Changing an antibody Fv against a rhodanese domain from Galdieria

The target is a rhodanese domain-containing protein from Galdieria, possibly just one domain of it. Its site is a patch of loops flanked by helices and strands, and the binder is an antibody Fv. All structures and binding outcomes here are computational predictions, and none comes from an assay.

Target sequence: MSVEVVPPKEAQKRVQKEGWKFLDVRTTEEYNQGHPSGSRCIPYMIKEGGEMKPNSSFLSEVRKVFQPSDKILISCQSGRRSSMAAKALKEAGYSQVADVDGGFSKWCSEQLDIEK

Starting design: VH: QVQLVQSGGEVKKPGASVKVSCKASGYLLDYDDISWVRQAPGQGLEWMGWIIPHFGVTNYEQKFQGRVTMTTDTSTGTAYMELRSLTSDDTAVYYCARLLDYDTGISPDDNKGVWGQGTTVTVSS VL: DIQLTQSPDSLAVSLGERATINCKSSQSLYNINYNTNELAWYQQKPGQPPKLLIYWASTRYSGVPDRFSGSGSGTDFTLTISSLQAEDVAVYYCQQFLYRTYTFGGGTKVDIK

A model of the two together, with the target as the first chain:
Amino acid sequence: MSVEVVPPKEAQKRVQKEGWKFLDVRTTEEYNQGHPSGSRCIPYMIKEGGEMKPNSSFLSEVRKVFQPSDKILISCQSGRRSSMAAKALKEAGYSQVADVDGGFSKWCSEQLDIEK
Amino acid sequence: QVQLVQSGGEVKKPGASVKVSCKASGYLLDYDDISWVRQAPGQGLEWMGWIIPHFGVTNYEQKFQGRVTMTTDTSTGTAYMELRSLTSDDTAVYYCARLLDYDTGISPDDNKGVWGQGTTVTVSS
Amino acid sequence: DIQLTQSPDSLAVSLGERATINCKSSQSLYNINYNTNELAWYQQKPGQPPKLLIYWASTRYSGVPDRFSGSGSGTDFTLTISSLQAEDVAVYYCQQFLYRTYTFGGGTKVDIK
Repeated sequence: MSVEVVPPKEAQKRVQKEGWKFLDVRTTEEYNQGHPSGSRCIPYMIKEGGEMKPNSSFLSEVRKVFQPSDKILISCQSGRRSSMAAKALKEAGYSQVADVDGGFSKWCSEQLDIEK
Repeated sequence: QVQLVQSGGEVKKPGASVKVSCKASGYLLDYDDISWVRQAPGQGLEWMGWIIPHFGVTNYEQKFQGRVTMTTDTSTGTAYMELRSLTSDDTAVYYCARLLDYDTGISPDDNKGVWGQGTTVTVSS
Repeated sequence: DIQLTQSPDSLAVSLGERATINCKSSQSLYNINYNTNELAWYQQKPGQPPKLLIYWASTRYSGVPDRFSGSGSGTDFTLTISSLQAEDVAVYYCQQFLYRTYTFGGGTKVDIK
């Protein structure tokens, strides 16, 4: 099942006005340096020894915070981690998932709201 | 170091399909993408799309949406690109490649910037 | 969609002389999060696949000779071959990797005068 990919401006509108929740799947280190306003961090991959490795706790951590009925925007740095994470959520029963095109990089280039 | 070895050249008629393979030596279960790039005779490089082998997640360039299918067989470490409804404009060398991405800010290792040898596809009546 | 325009389309340079290739992007390739410019340079010799030379606009890839250097930021980038060698006869491409898609420049053919 394909996942909807949306531009950052549309994603911000959905979070601000349409009840979507926002999941940043970057590392906690990346998130702490700056992230989209209103996002929560659950890493899809963790950085270990200069390499990115799967976070085996990803789905269990998502289930603690998000219900399967939630509308969830997913973002990473450029869109690759989030595309994998979005597919994982769809397969785990989260039916309303969308991926932010270009991730945090494009979010910043479009001068959208960020937090630290 | 990863090596990408592609299937041999093919001659096709207009309207047919072609499926090119790309075998990675010990590196297809990674979470990075494999791209397909083509080059028509005397022309530049044209990116067609990427696939992330581990999940089969794809991103196709708009020009190829609906005509291209990228897949992987993780048991053999092989990626595939199928292009349908061929015309003479599809005559090109087709490359698989591990292109750079910027998702993590990590310097590329020996597995990035690697290209297959290319597969010549000729479409003629 | 990010367009890359290379200039010149071709150039001829005497052996041992400097070759300069330009790449202009329709949008900034600067990534403020990592303080990097998401531009790469490739060399393609006749009958061969492209080979990565430079990434992040100015960082030389492993094994690439010192005569190859990259510079520039934002929208304007340059590849310089400080002393052209016979084996440098090739077509050179710039490539952006800022977001989910990739774009290549049109290429610059370098020959010996």

Numbering runs sequentially along each chain rather than following an antibody scheme, and binder residues are marked VH or VL. The site includes the target's Cys76 to Arg81 stretch, the helix bearing Met84 and Lys87, and another bearing Ser105 and Ser109. The starting design is the first running best.

1. Problem: Judge the VH Val57Ile variant: does predicted binding to the target drop? Solution: Yes, it drops sharply. VH Val57, in CDR-H2, rests against target Ser83 and Lys87, whereas the isoleucine variant has no reliable bound structure. The fit against this helix may be too snug for an extra carbon. Valine stays.

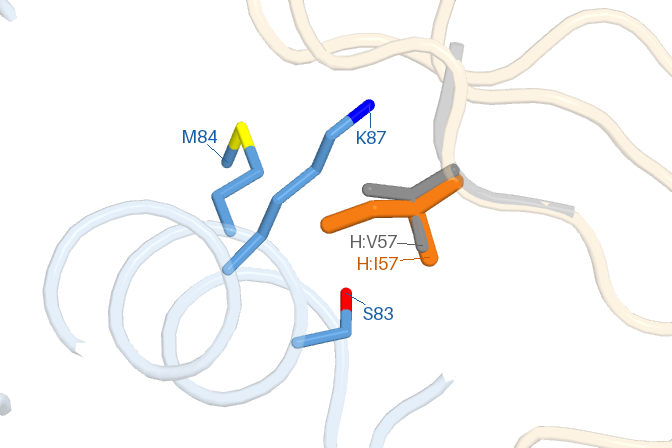
VH Val57Ile laid onto the earlier pose, with the old side chain gray, the new one orange, and target Ser83, Met84 and Lys87 blue. Only one of the repeated predictions is pictured each time, with dashes for its possible hydrogen bonds; the text counts only contacts that most of the models share.

2. Problem: How does the VH Asp101Ser variant bind compared with the running best? Solution: It is predicted to bind more weakly. This CDR-H3 aspartate only grazes target Arg80. Serine makes a hydrogen bond to that arginine, but nearby VH Asp103 loses its bonds to the backbone of target Gln77 and Ser78. The loss probably outweighs the gain, and the change is dropped.

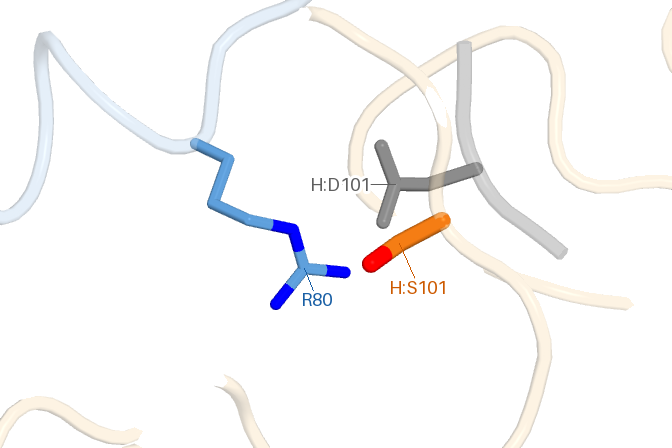
VH Asp101Ser beside target Arg80.

3. Problem: If the running best acquires VL Arg100Val, which way would binding move? Solution: Steeply downward, the prediction says. VL Arg100, in CDR-L3, forms a salt bridge with target Asp99, and with valine the complex cannot be modelled with confidence. A short, nonpolar side chain probably lacks the reach and charge needed here. Arginine stays.

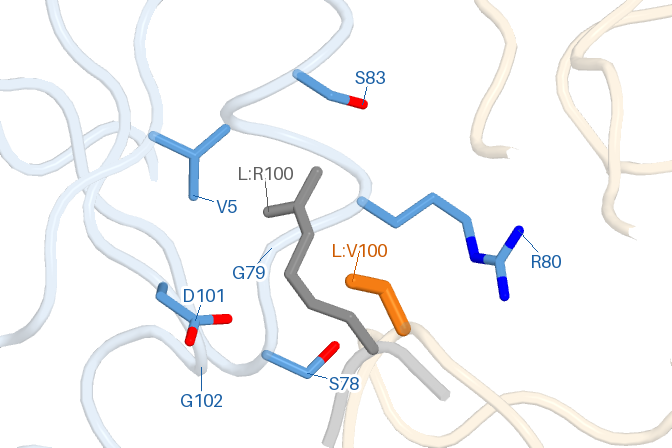
VL Arg100Val with target Val5, Ser78, Gly79, Arg80, Ser83, Asp101 and Gly102.

4. Problem: Does VL Asn31Asp leave the target bound more firmly than the running best does? Solution: No, far less firmly in the model. VL Asn31, in CDR-L1, hydrogen-bonds to target Ser105, while the aspartate variant finds no dependable placement. Aspartate has a similar shape but cannot donate a side-chain hydrogen bond, and its charge may be unwelcome in a loop facing target Glu30. Asparagine stays.

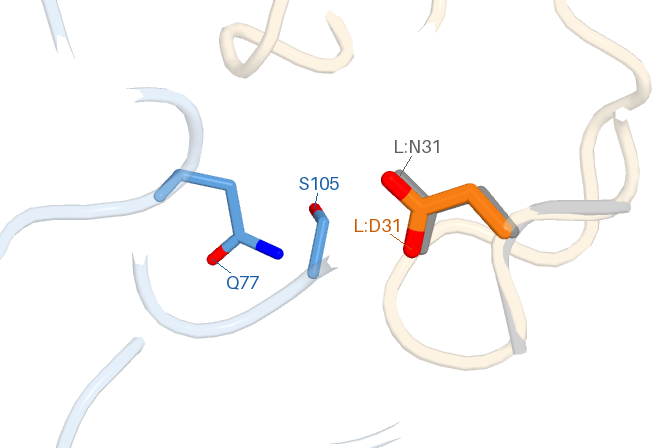
VL Asn31Asp laid onto the earlier pose, with target Gln77 and Ser105.

5. Problem: Judge the VH Asp103Ser variant: is binding expected to drop? Solution: Yes, by a wide margin. VH Asp103, in CDR-H3, hydrogen-bonds to the backbone of target Gln77, Ser78 and Arg81 and to the Ser78 side chain, and forms a salt bridge with Arg81. With serine, no convincing complex emerges. Rhodanese loops of this kind commonly cradle anions, so the carboxylate likely acts as an anchor that a neutral hydroxyl cannot replace. Aspartate stays.

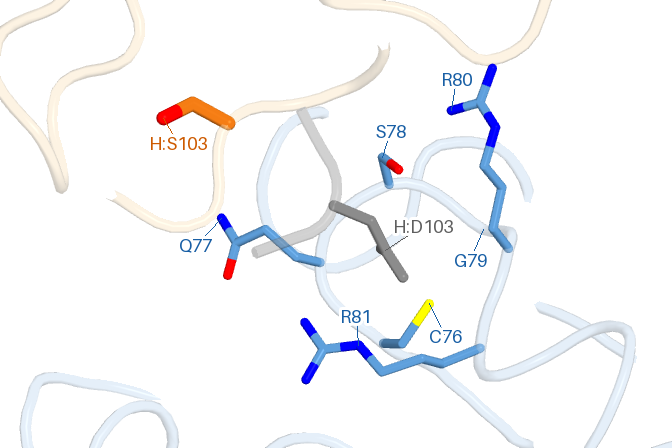
VH Asp103Ser laid onto the earlier pose, with the target stretch from Cys76 to Arg81.

6. Problem: Describe how the VH Asp101Asn variant binds compared with the running best. Solution: It is predicted to bind much more tightly. Where aspartate merely brushed target Arg80, asparagine packs against it. VH Trp50 also settles on Arg80, and VH Asp103 gains bonds to the backbone of target Gly79 and Arg80. Removing the charge cannot be the whole reason, since serine did worse. An amide of aspartate's size may seat the anchoring loop better. This becomes the running best.

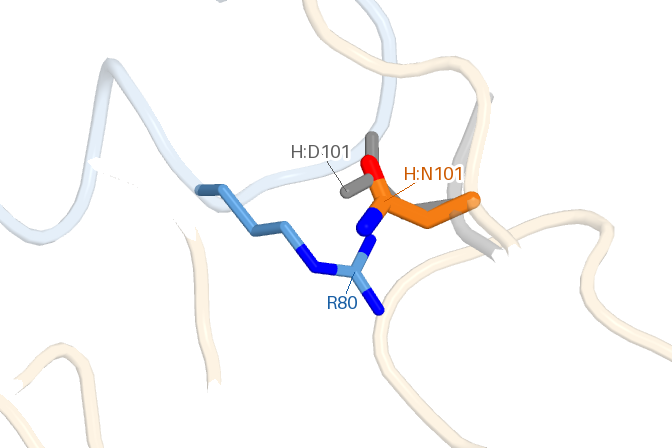
VH Asp101Asn beside target Arg80.

7. Problem: Suppose the running best acquires VL Tyr99His: where would binding go? Solution: Far downward, according to the model. This CDR-L3 tyrosine lies on target Gly102, Ser105 and Lys106, and hydrogen-bonds to Ser109 and, through its backbone, to Arg80. Histidine keeps only the Gly102 contact and bonds to target Asp101. Despite new polar contacts elsewhere, VH Asp33 and VH Ile52 stop packing on target Arg80, and VH Asp103 loses its bond to target Gly79. Histidine's own pairing may pull the interface out of register. Tyrosine stays.

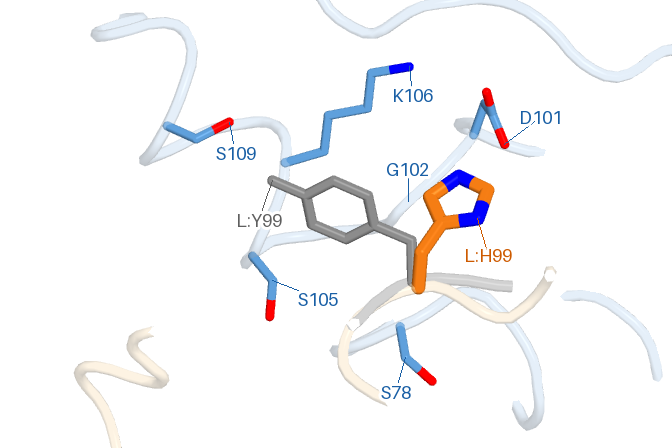
VL Tyr99His with target Ser78, Asp101, Gly102, Ser105, Lys106 and Ser109.

8. Problem: I'm curious whether VL Tyr34Trp holds the target more firmly than the running best does. Solution: No, the predicted hold is much looser. In CDR-L1, tyrosine packs on target Gln77, whereas tryptophan lies against target Glu30, and VL Tyr102 gains contact with target Arg80. The larger ring may fit this polar edge poorly, though the contacts do not explain so big a fall. The change is discarded.

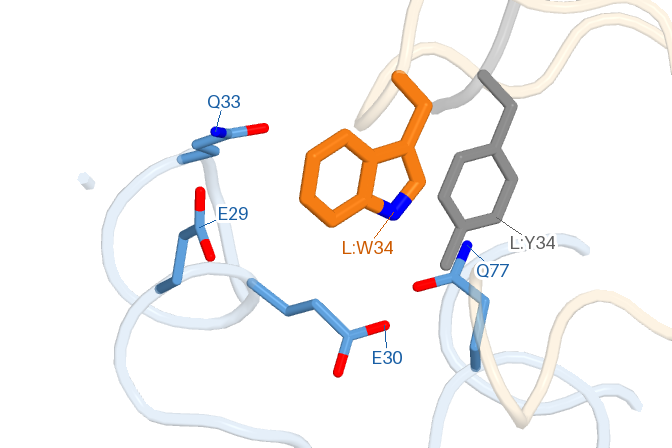
VL Tyr34Trp with target Glu29, Glu30, Gln33 and Gln77.

9. Problem: Judge the VH Gly105Asp variant: does modelled binding drop? Solution: Yes, severely. This CDR-H3 glycine hardly meets target Arg81, yet with aspartate there is no trustworthy bound arrangement. The loop may need glycine's flexibility or small size to present VH Asp103. Glycine stays.

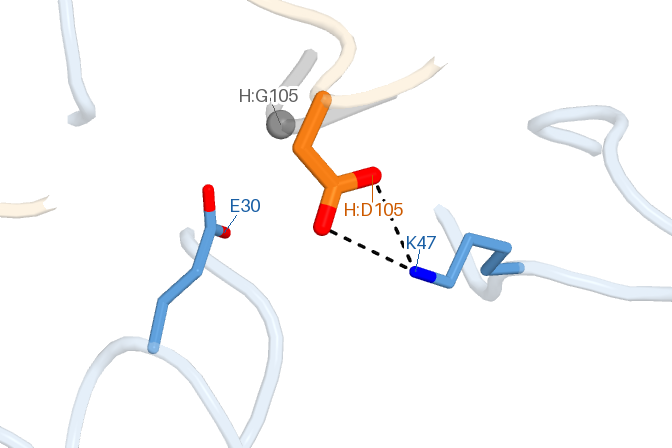
VH Gly105Asp with target Glu30 and Lys47.

10. Problem: How does VH Tyr31Ser compare with the running best? Solution: Its predicted binding is much weaker. The CDR-H1 tyrosine covers target Met45 and Pro54, while serine touches Met45 and Met84 but leaves Pro54. This nonpolar patch probably needs a broad ring to bury it. Tyrosine stays.

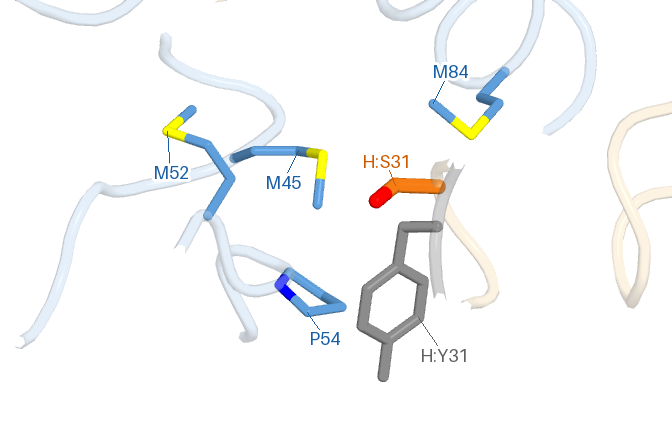
VH Tyr31Ser with target Met45, Met52, Pro54 and Met84.

11. Problem: If the running best acquires VL Asn33Thr, which direction would binding take? Solution: Upward, by prediction. The CDR-L1 asparagine hydrogen-bonds to target Gln77 and touches Phe104. Threonine keeps the bond and packs on target Glu30 and Gln77 instead. VL Asn31 and VH Asp103 also gain contacts with Gln77, and VL Tyr34 with Glu30, although some VH packing on target Arg80 and Ser83 goes. A compact, branched polar residue seems to draw the loop closer around Gln77. The change joins VH Asp101Asn in the running best.

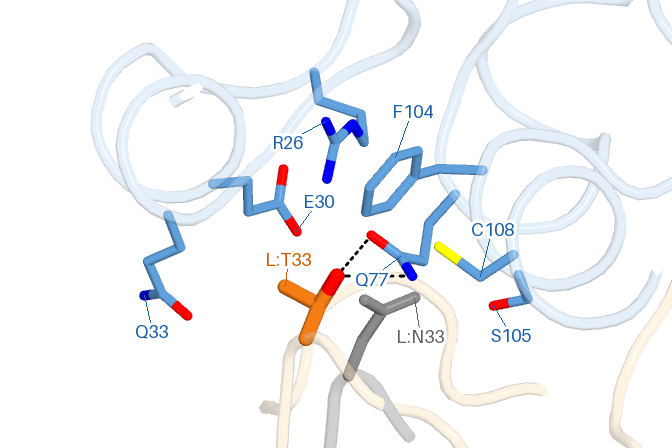
VL Asn33Thr with target Arg26, Glu30, Gln33, Gln77, Phe104, Ser105 and Cys108.

12. Problem: Does VL Tyr99Gly leave the target more firmly bound than the running best does? Solution: No, about as firmly in the prediction. Glycine gives up tyrosine's contacts with target Gly102, Ser105, Lys106 and Ser109, but its backbone bonds to Arg80. VH Ile52 regains Arg80, and VH Asp103 gains bonds to the target backbone, which may offset these and smaller losses elsewhere. The ring thus looks dispensable here, suggesting that histidine's trouble lay in what it introduced. The running best keeps tyrosine.

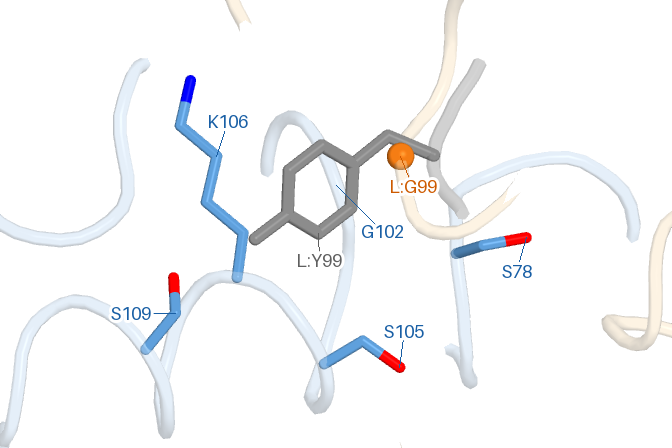
VL Tyr99Gly with target Ser78, Gly102, Ser105, Lys106 and Ser109.

13. Problem: Judge the VL Tyr102Glu variant: does computed binding drop? Solution: No, it holds roughly steady. In CDR-L3, tyrosine's hydrogen bond to target Arg80 becomes a salt bridge from glutamate, with small contact shifts around target Gln77 and Arg81. The cost of pulling a charge out of water may cancel the added attraction. The change is not kept.

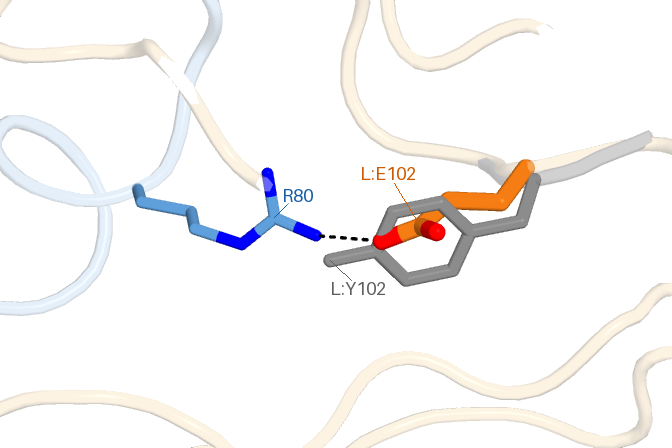
VL Tyr102Glu beside target Arg80.

14. Problem: Describe how the VH Gly56Pro variant binds compared with the running best. Solution: It is expected to bind more tightly. The CDR-H2 glycine scarcely reaches target Lys87, but proline's backbone takes over the hydrogen bond that VH Phe55 made to it. VH Phe55 now packs on target Lys87 and Ala88, and VH Ile52 on Arg80, while CDR-H3 loses contacts with target Glu51 and Met52. Proline probably stiffens the turn in a shape that suits the helix. This is the new running best.

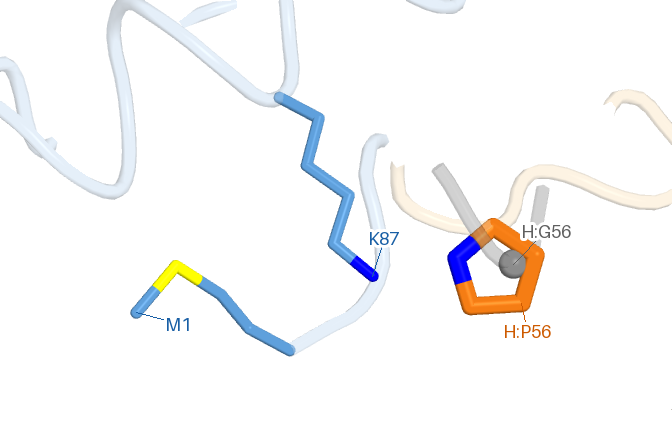
VH Gly56Pro with target Met1 and Lys87.

15. Problem: Were the running best to acquire VH Tyr31Phe, which way would binding move? Solution: Probably nowhere, as the prediction stays about flat. Both rings lie on target Met45, Pro54 and Met84. Together with the serine result, this suggests that the ring matters and the hydroxyl adds little. Tyrosine stays.

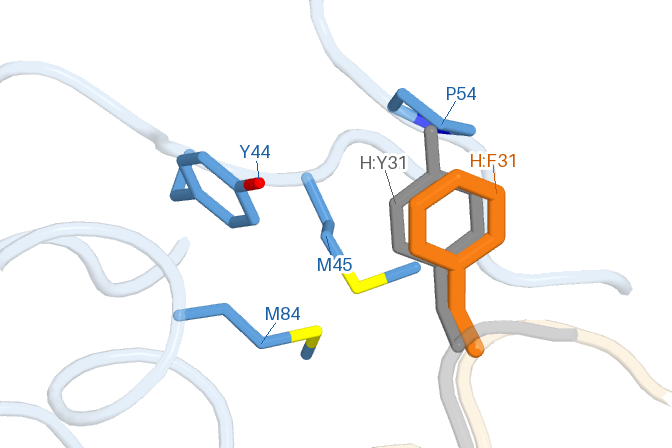
VH Tyr31Phe with target Tyr44, Met45, Pro54 and Met84.

16. Problem: Does VH Tyr102Phe hold the target more firmly than the running best does? Solution: No, it is modelled as about equally firm. This CDR-H3 tyrosine bonds to target Arg81 through its backbone. Phenylalanine only skims target Glu30 and Arg81, while VL Arg100 gains a salt bridge with target Asp101. These shifts may balance, and the hydroxyl appears unimportant. The change is left out.

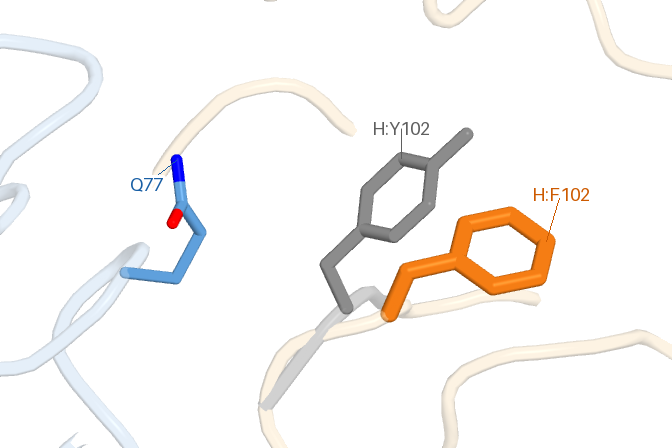
VH Tyr102Phe with target Gln77.

The best design overall carries VH Gly56Pro/Asp101Asn and VL Asn33Thr. It has a confidently modelled interface and is predicted to bind far better than the starting design.

Final design: VH: QVQLVQSGGEVKKPGASVKVSCKASGYLLDYDDISWVRQAPGQGLEWMGWIIPHFPVTNYEQKFQGRVTMTTDTSTGTAYMELRSLTSDDTAVYYCARLLNYDTGISPDDNKGVWGQGTTVTVSS VL: DIQLTQSPDSLAVSLGERATINCKSSQSLYNITYNTNELAWYQQKPGQPPKLLIYWASTRYSGVPDRFSGSGSGTDFTLTISSLQAEDVAVYYCQQFLYRTYTFGGGTKVDIK

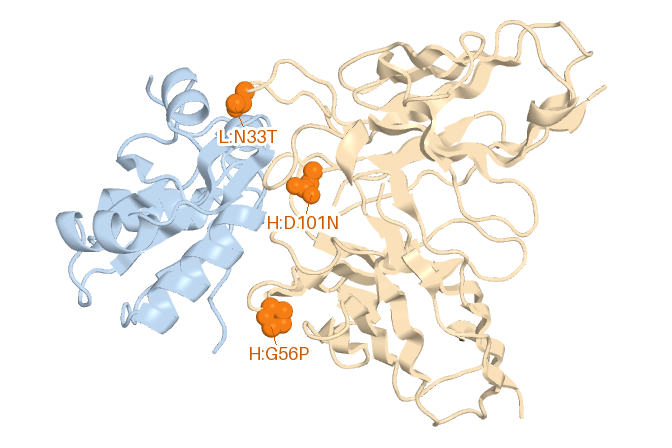
The whole final complex, with the target pale blue, the binder pale orange and the side chains that differ from the start as orange spheres.

The predictions favor a binder anchored by VH Asp103 in the target's Cys76 to Arg81 stretch, supported by asparagine at VH 101 and glycine at VH 105. Target Arg80 is surrounded by a salt bridge from VH Asp33 and packing from VH Trp50 and VH Ile52. The target's Met45 and Pro54 patch suits an aromatic ring at VH 31, and its Lys87 helix suits VH Phe55, Pro56 and Val57. Around target Gln77 and Glu30, the models prefer neutral polar residues, namely VL Asn31, Thr33 and Tyr34, and they favor keeping arginine at VL 100.

VL 99, VL 102 and VH 102 each tolerate a substitution without predicted gain. The predictions argue against extra bulk at VH 57 or VL 34, aspartate at VL 31 or VH 105, serine at VH 31, 101 or 103, valine at VL 100, and histidine at VL 99.